The target was a DUF3168 domain-containing protein from Mycetocola, or possibly one domain of it. The site covered several β-strands, the loops beside them and one lysine on a helix, and the binder was a 118-residue nanobody.

Target sequence: MGRVEFPDSEVMVTDFLKTRVEGDAAAFVPKVIPPRFIQIMRVGGAADNRAVETVSISWTAWGKSKADASAAAQKLRSVFLNDYSAMPLVRGLTEVTGPYFDPDPDTGRARYSGQVSLRVRGKRII

Starting nanobody: EVQLVESGGGLVQPGGSLRLSCTASGMILSIENMGWYRQAPGNQRELAATIISGGIKIYADSVKGRFTISRDKNTVYLQMNSLKPEDTAVYYCHLVIRLLSGEPFGYWGQGTQVTVSS

The predicted pose of the binder on its target:
Amino acid sequence: MGRVEFPDSEVMVTDFLKTRVEGDAAAFVPKVIPPRFIQIMRVGGAADNRAVETVSISWTAWGKSKADASAAAQKLRSVFLNDYSAMPLVRGLTEVTGPYFDPDPDTGRARYSGQVSLRVRGKRII
Amino acid sequence: EVQLVESGGGLVQPGGSLRLSCTASGMILSIENMGWYRQAPGNQRELAATIISGGIKIYADSVKGRFTISRDKNTVYLQMNSLKPEDTAVYYCHLVIRLLSGEPFGYWGQGTQVTVSS
Repeated sequence: MGRVEFPDSEVMVTDFLKTRVEGDAAAFVPKVIPPRFIQIMRVGGAADNRAVETVSISWTAWGKSKADASAAAQKLRSVFLNDYSAMPLVRGLTEVTGPYFDPDPDTGRARYSGQVSLRVRGKRII
Repeated sequence: EVQLVESGGGLVQPGGSLRLSCTASGMILSIENMGWYRQAPGNQRELAATIISGGIKIYADSVKGRFTISRDKNTVYLQMNSLKPEDTAVYYCHLVIRLLSGEPFGYWGQGTQVTVSS
């Protein structure tokens, strides 16, 4: 078995989301949060072996209202569950925590959060 | 109505230990997630550890092997060993609680300061 390196899972997921959901997706939350915005954070992970790692990804979706944030979260959930194979290195996705109402503790703005687990294959290097 | 009571923070030297606790009370149907987030000055709030449905434990890479999360009914604990200056933060408990409506809600504690300094 050759040497492998694992991809940057936050970049991989945010790139995957760019054309599939409404609003920006990033790891860093801007000072002024847009009406729709998605935060993606790698919250943990471990190599299962030299070729595969399991990565935990937390997501948070802001909206203009509770109903709007819920709609954003359900769309994001649908994209993850139905479209994750568009990420070529992702071999599987499991929903760890489904959408829950998670108002921003600093501002009270409406947002929903959840968590997915990705099985990610490393890229071969020589 | 749900209330969260946090305790266990403080000042310790590098290499020391602290144990955080957070207890939920009120008209709770069930608790799906119980965990701890932390926020250092100038940083965004980040997950440290959580227990999810089925008792599965998830740790941030930065705390694996040093922190242990555990649950006893409506109380979650975070045992923090081998503490480092970079662990200095406000620690918030965060619970995902299912109410009678069936919709799960995230609830945040008020936070407890942990300071690791020589």

Residues are numbered sequentially along each chain, not by an antibody scheme. Nothing was measured experimentally; all structures and binding outcomes were computed predictions.

In the starting model, the binder's CDR3 lay along the target loop from Y100 to P105. The framework also took part, with binder Q44 against target F28 and V29, L47 on target V43, and D61 in a salt bridge with target R42.

The first variant, V96L in the binder's CDR3, ranked worse than the starting design. Leucine rested on target Y100 as valine had, but binder P104 lost its packing on that ring and binder D61 lost its salt bridge. The longer side chain may have shifted how the nanobody sat.

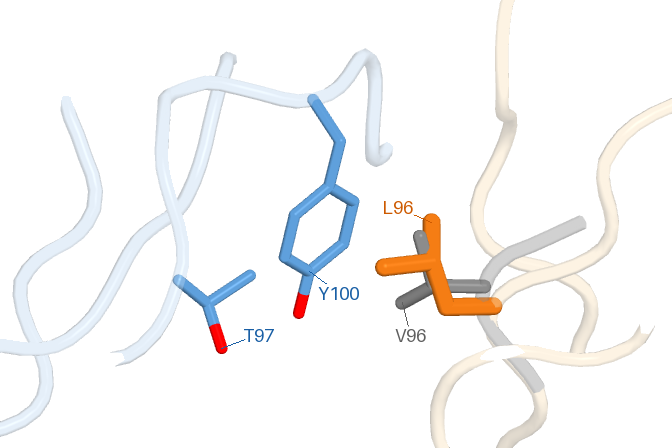
Binder V96L beside target T97 and Y100, with the old side chain gray, the new one orange and target residues blue. In every panel, a dashed line is a polar contact in that particular model; the text counts only contacts that most of the models share.

Together, the CDR3 mutations F105L and G106L were predicted to impair binding severely. F105 had packed against target F101, while G106 formed a backbone-to-backbone hydrogen bond with it. The variant could not be placed reliably on the target. Losing the ring or crowding the backbone pairing could each have been responsible.

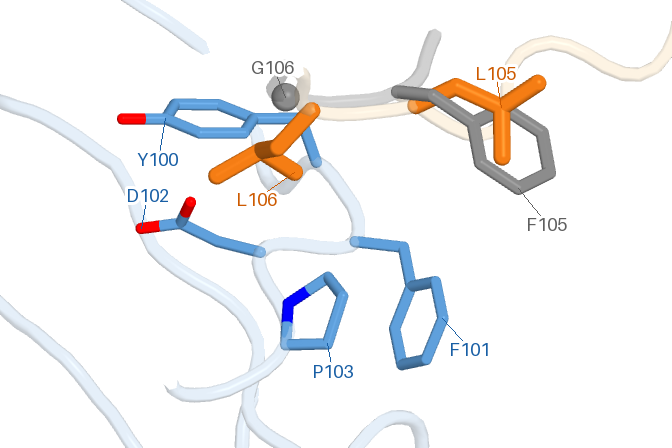
F105L and G106L laid onto the earlier design's pose, near target Y100, F101, D102 and P103.

H94I, at the base of CDR3, ranked far worse. Histidine had both leaned on target Y100 and hydrogen-bonded to target D102, and with isoleucine no dependable binding mode emerged. This spot probably suited a flat, polar ring, since a branched hydrocarbon cannot offer aspartate a hydrogen bond.

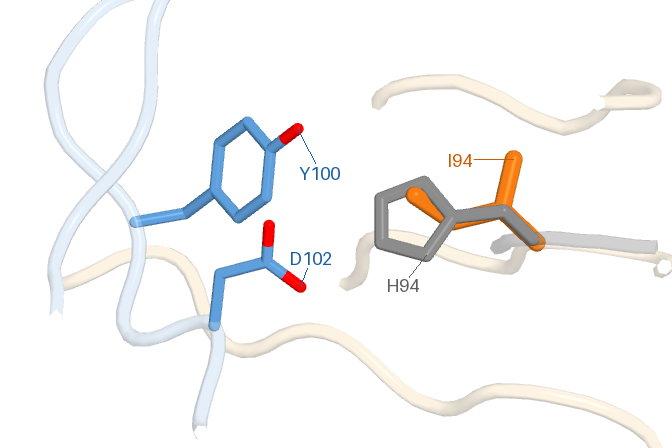
H94I superimposed on the earlier design's pose, with target Y100 and D102.

Pairing L29S in CDR1 with P104Y in CDR3 gave a far worse ranking. L29 had made no steady target contact, whereas P104 had sat against target Y100 and bonded to the backbone of target F101. The new complex was too uncertain to read. Position 104 was the more direct suspect, though an effect on CDR1's shape could not be excluded.

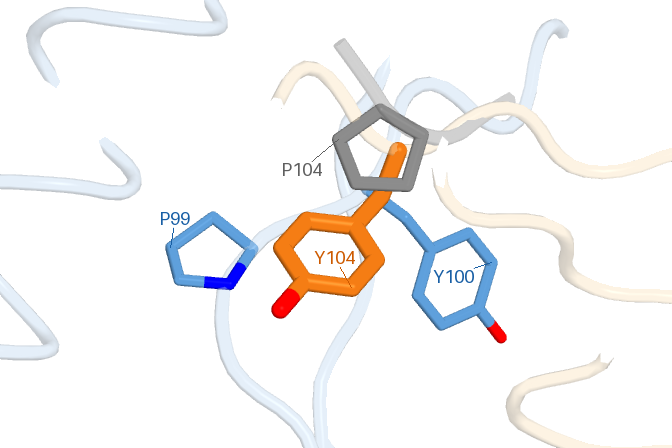
P104Y next to target P99 and Y100.

T50K in CDR2, combined with P104K, was predicted to impair binding greatly. T50 had lacked a regular partner on the target, and the variant had no trustworthy placement. Two long, charged side chains may have been hard to accommodate, but their effects were not separated.

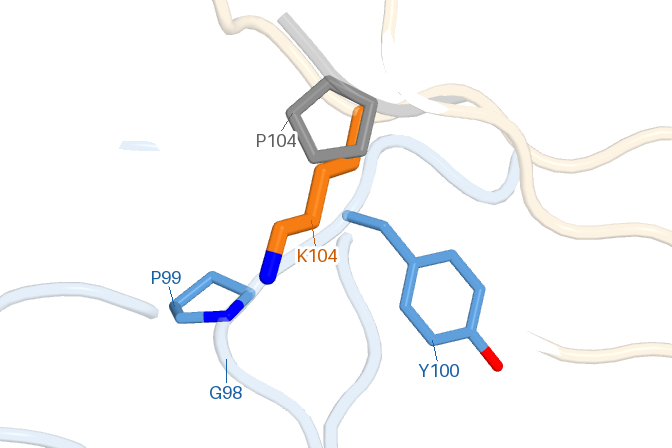
P104K alongside target G98, P99 and Y100.

A variant carrying E103Y and F105W ranked far worse. Binder E103 had formed a salt bridge with target K66 and a hydrogen bond with target Y112. Tyrosine removed that negative charge, while tryptophan enlarged the ring facing target F101. With no credible pose to inspect, either change could have been the cause.

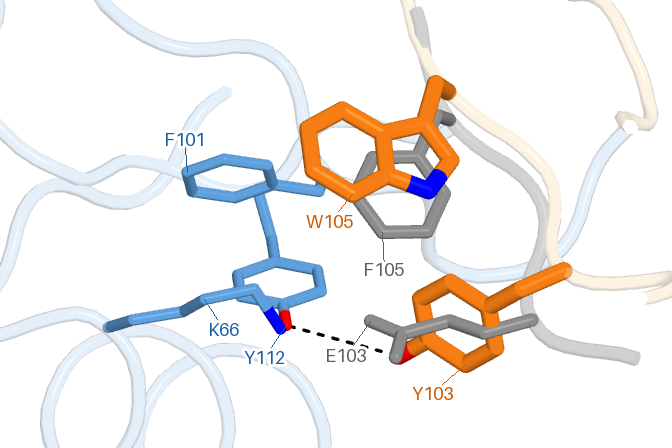
E103Y and F105W with target K66, F101 and Y112.

I52F in CDR2 left the ranking about the same and was not kept. Phenylalanine lay against target V96 as isoleucine had, and the hydrogen bond from binder N33 to target T97 disappeared. The position appeared to accept extra hydrophobic bulk without net benefit.

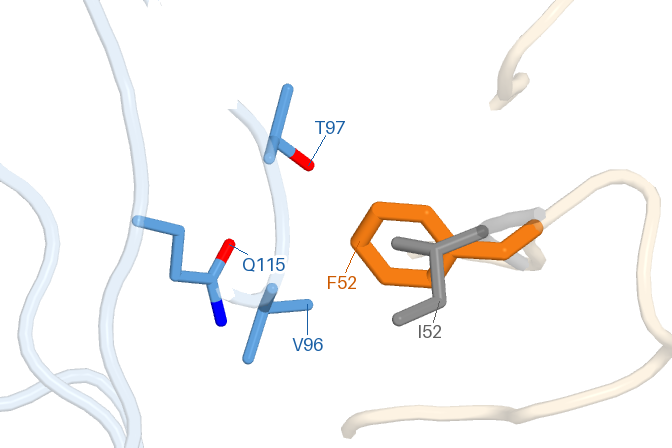
I52F among target V96, T97 and Q115.

Combining I52D with binder V96L produced a large drop in predicted binding. The original residues had packed against target V96 and Y100, respectively, and the variant's position was unresolved. V96L alone had cost less, which suggested a further penalty for putting aspartate beside the target's nonpolar valine.

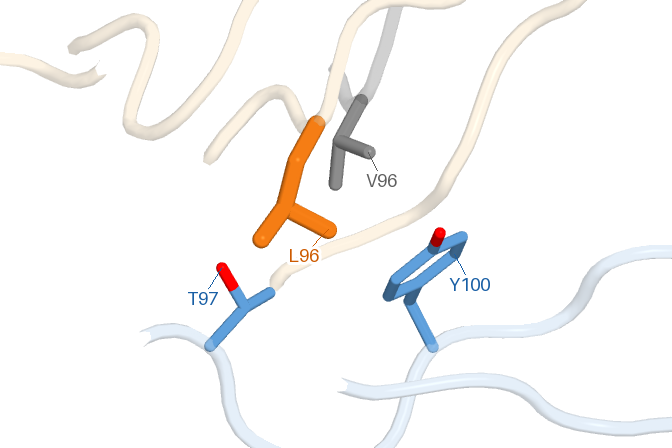
Binder V96L near target T97 and Y100.

I56R in CDR2 was predicted to improve binding, and it replaced the starting sequence as the best design so far. Isoleucine had not consistently reached the target, while the longer arginine brushed target S56, V96 and S117. A polar side chain may have suited this edge of the site, but such faint contacts did not clearly explain the gain.

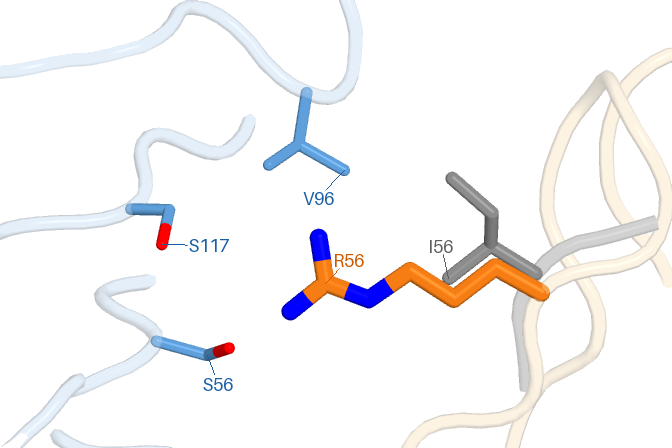
I56R with target S56, V96 and S117.

On that background, I52Q with F105M ranked about level, and neither was carried forward. Glutamine only grazed target V96 and T97, in place of isoleucine's packing on the valine, while methionine preserved the contact with target F101. Hydrogen bonds from binder N33 to target T97 and from binder W108 to target D102 were lost. Position 105 apparently did not require an aromatic ring.

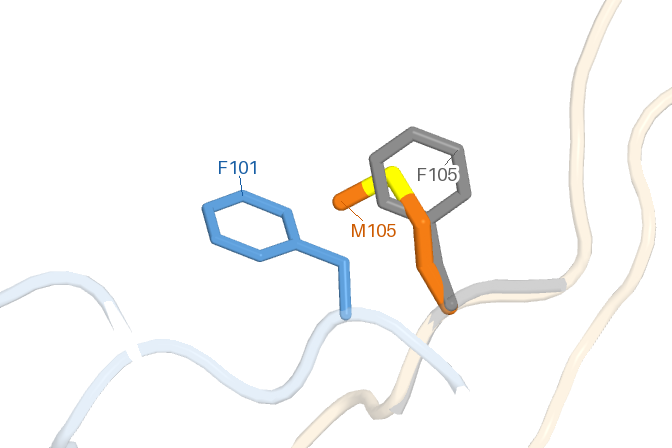
F105M beside target F101.

I52T with F105R ranked better, and both joined R56 in the best design so far. Threonine touched target V96 and T97 only lightly, but arginine lay against target P103 as well as F101, plausibly because its long chain could span both rings. Binder R56 gained a hydrogen bond to target S117 and binder D61 a backbone bond to target V43, while W108 lost its bond to target D102. Neither mutation could be credited alone.

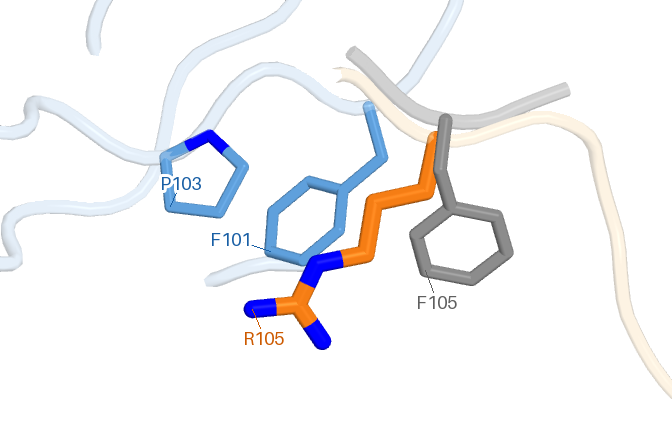
F105R with target F101 and P103.

Adding T50V and R56P in CDR2 was predicted to improve binding, making this the best design so far. Valine skimmed target Q115, as threonine by then did. Proline gave up the hydrogen bond to target S117 and had no lasting target contact, while binder T52 now packed against target V96. The pair may have settled CDR2 into a better-fitting shape, since their own contacts did not account for the result.

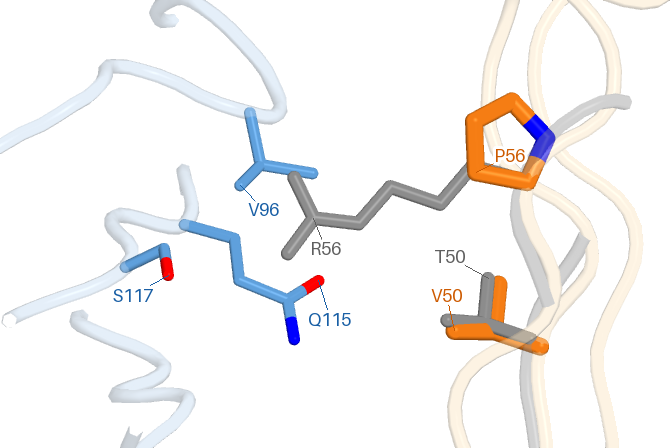
T50V and R56P near target V96, Q115 and S117.

The neighboring CDR2 mutations I58A and Y59F ranked worse than that design. I58 had packed against target V43, whereas alanine scarcely reached target V43, S56 and Q115. Position 59 stayed in marginal contact with target V43 and G44. Packing was also lost between binder D61 and target G44, and between binder E103 and target Y112. Reduced hydrophobic cover of V43 was a likely, though unisolated, cause.

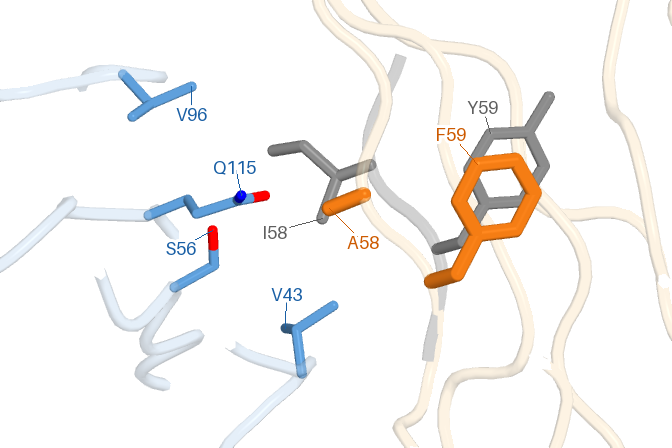
I58A and Y59F with target V43, S56, V96 and Q115.

T52Y together with P104S was predicted to impair binding. Tyrosine kept the packing on target V96 and added a hydrogen bond to target Q115. Serine packed against target Y100 and bonded to the backbone of target F101, both of which proline by then only brushed, and binder W108 regained its bond to target D102. However, binder N33 lost its bond to target T97, E103 its packing on target Y112, and R105 its packing on target P103. These mixed changes did not settle the cause, though losing proline's rigidity may have mattered.

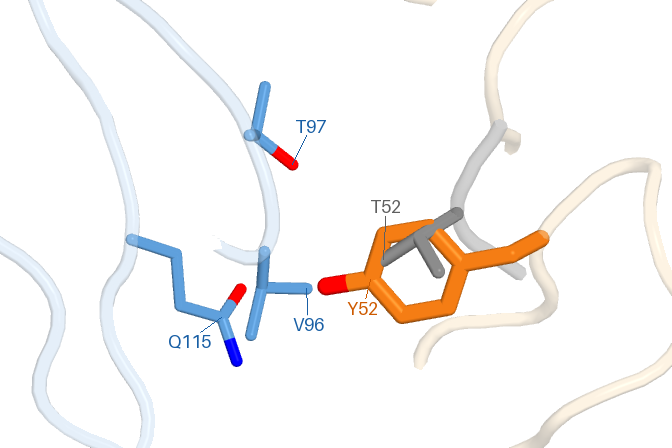
T52Y amid target V96, T97 and Q115.

With R105E and G106I, the nanobody ranked far worse than the best design so far. R105 had covered target F101 and P103, and G106 had paired with the F101 backbone. No reliable complex was obtained for the variant. Glutamate may have been unwelcome near the acidic target D102, or isoleucine may have obstructed the close approach that glycine allowed.

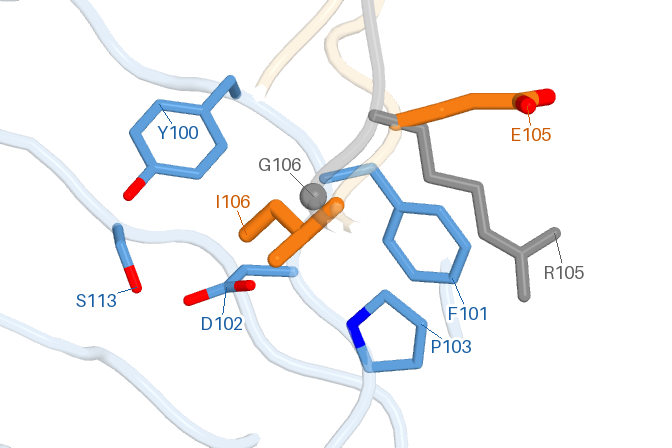
R105E and G106I placed onto the earlier design's pose, with target Y100, F101, D102, P103 and S113.

The best design overall carried T50V, I52T, I56P and F105R relative to the start. It ranked far better than the starting nanobody, and its interface was predicted with confidence.

Final nanobody: EVQLVESGGGLVQPGGSLRLSCTASGMILSIENMGWYRQAPGNQRELAAVITSGGPKIYADSVKGRFTISRDKNTVYLQMNSLKPEDTAVYYCHLVIRLLSGEPRGYWGQGTQVTVSS

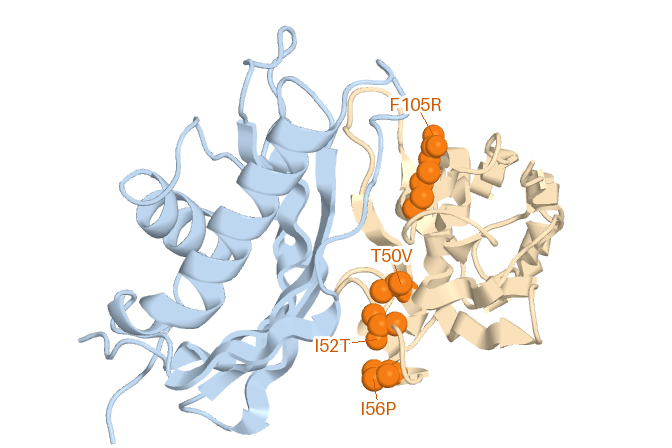
The whole final complex, with the target pale blue, the binder pale orange and side chains that differ from the start as orange spheres.

Taken together, the predictions favored a CDR3 fitted closely to the target's Y100–P103 stretch. On the binder, this meant histidine at 94, valine rather than leucine at 96, glutamate at 103 facing target K66, proline at 104, a long side chain such as arginine at 105, and glycine at 106. Of these, only 94 and 96 were changed singly. Binder N33, Q44, L47, D61, K64 and W108 also carried the modelled interface but were never varied.

In CDR2, the predictions favored isoleucine at 58 against target V43, along with the combination of V50, T52 and P56, although position 52 tolerated several uncharged side chains. They argued against aspartate at 52, trimming I58, replacing H94 or P104, and bulky residues at 106, with most of these warnings resting on paired mutations.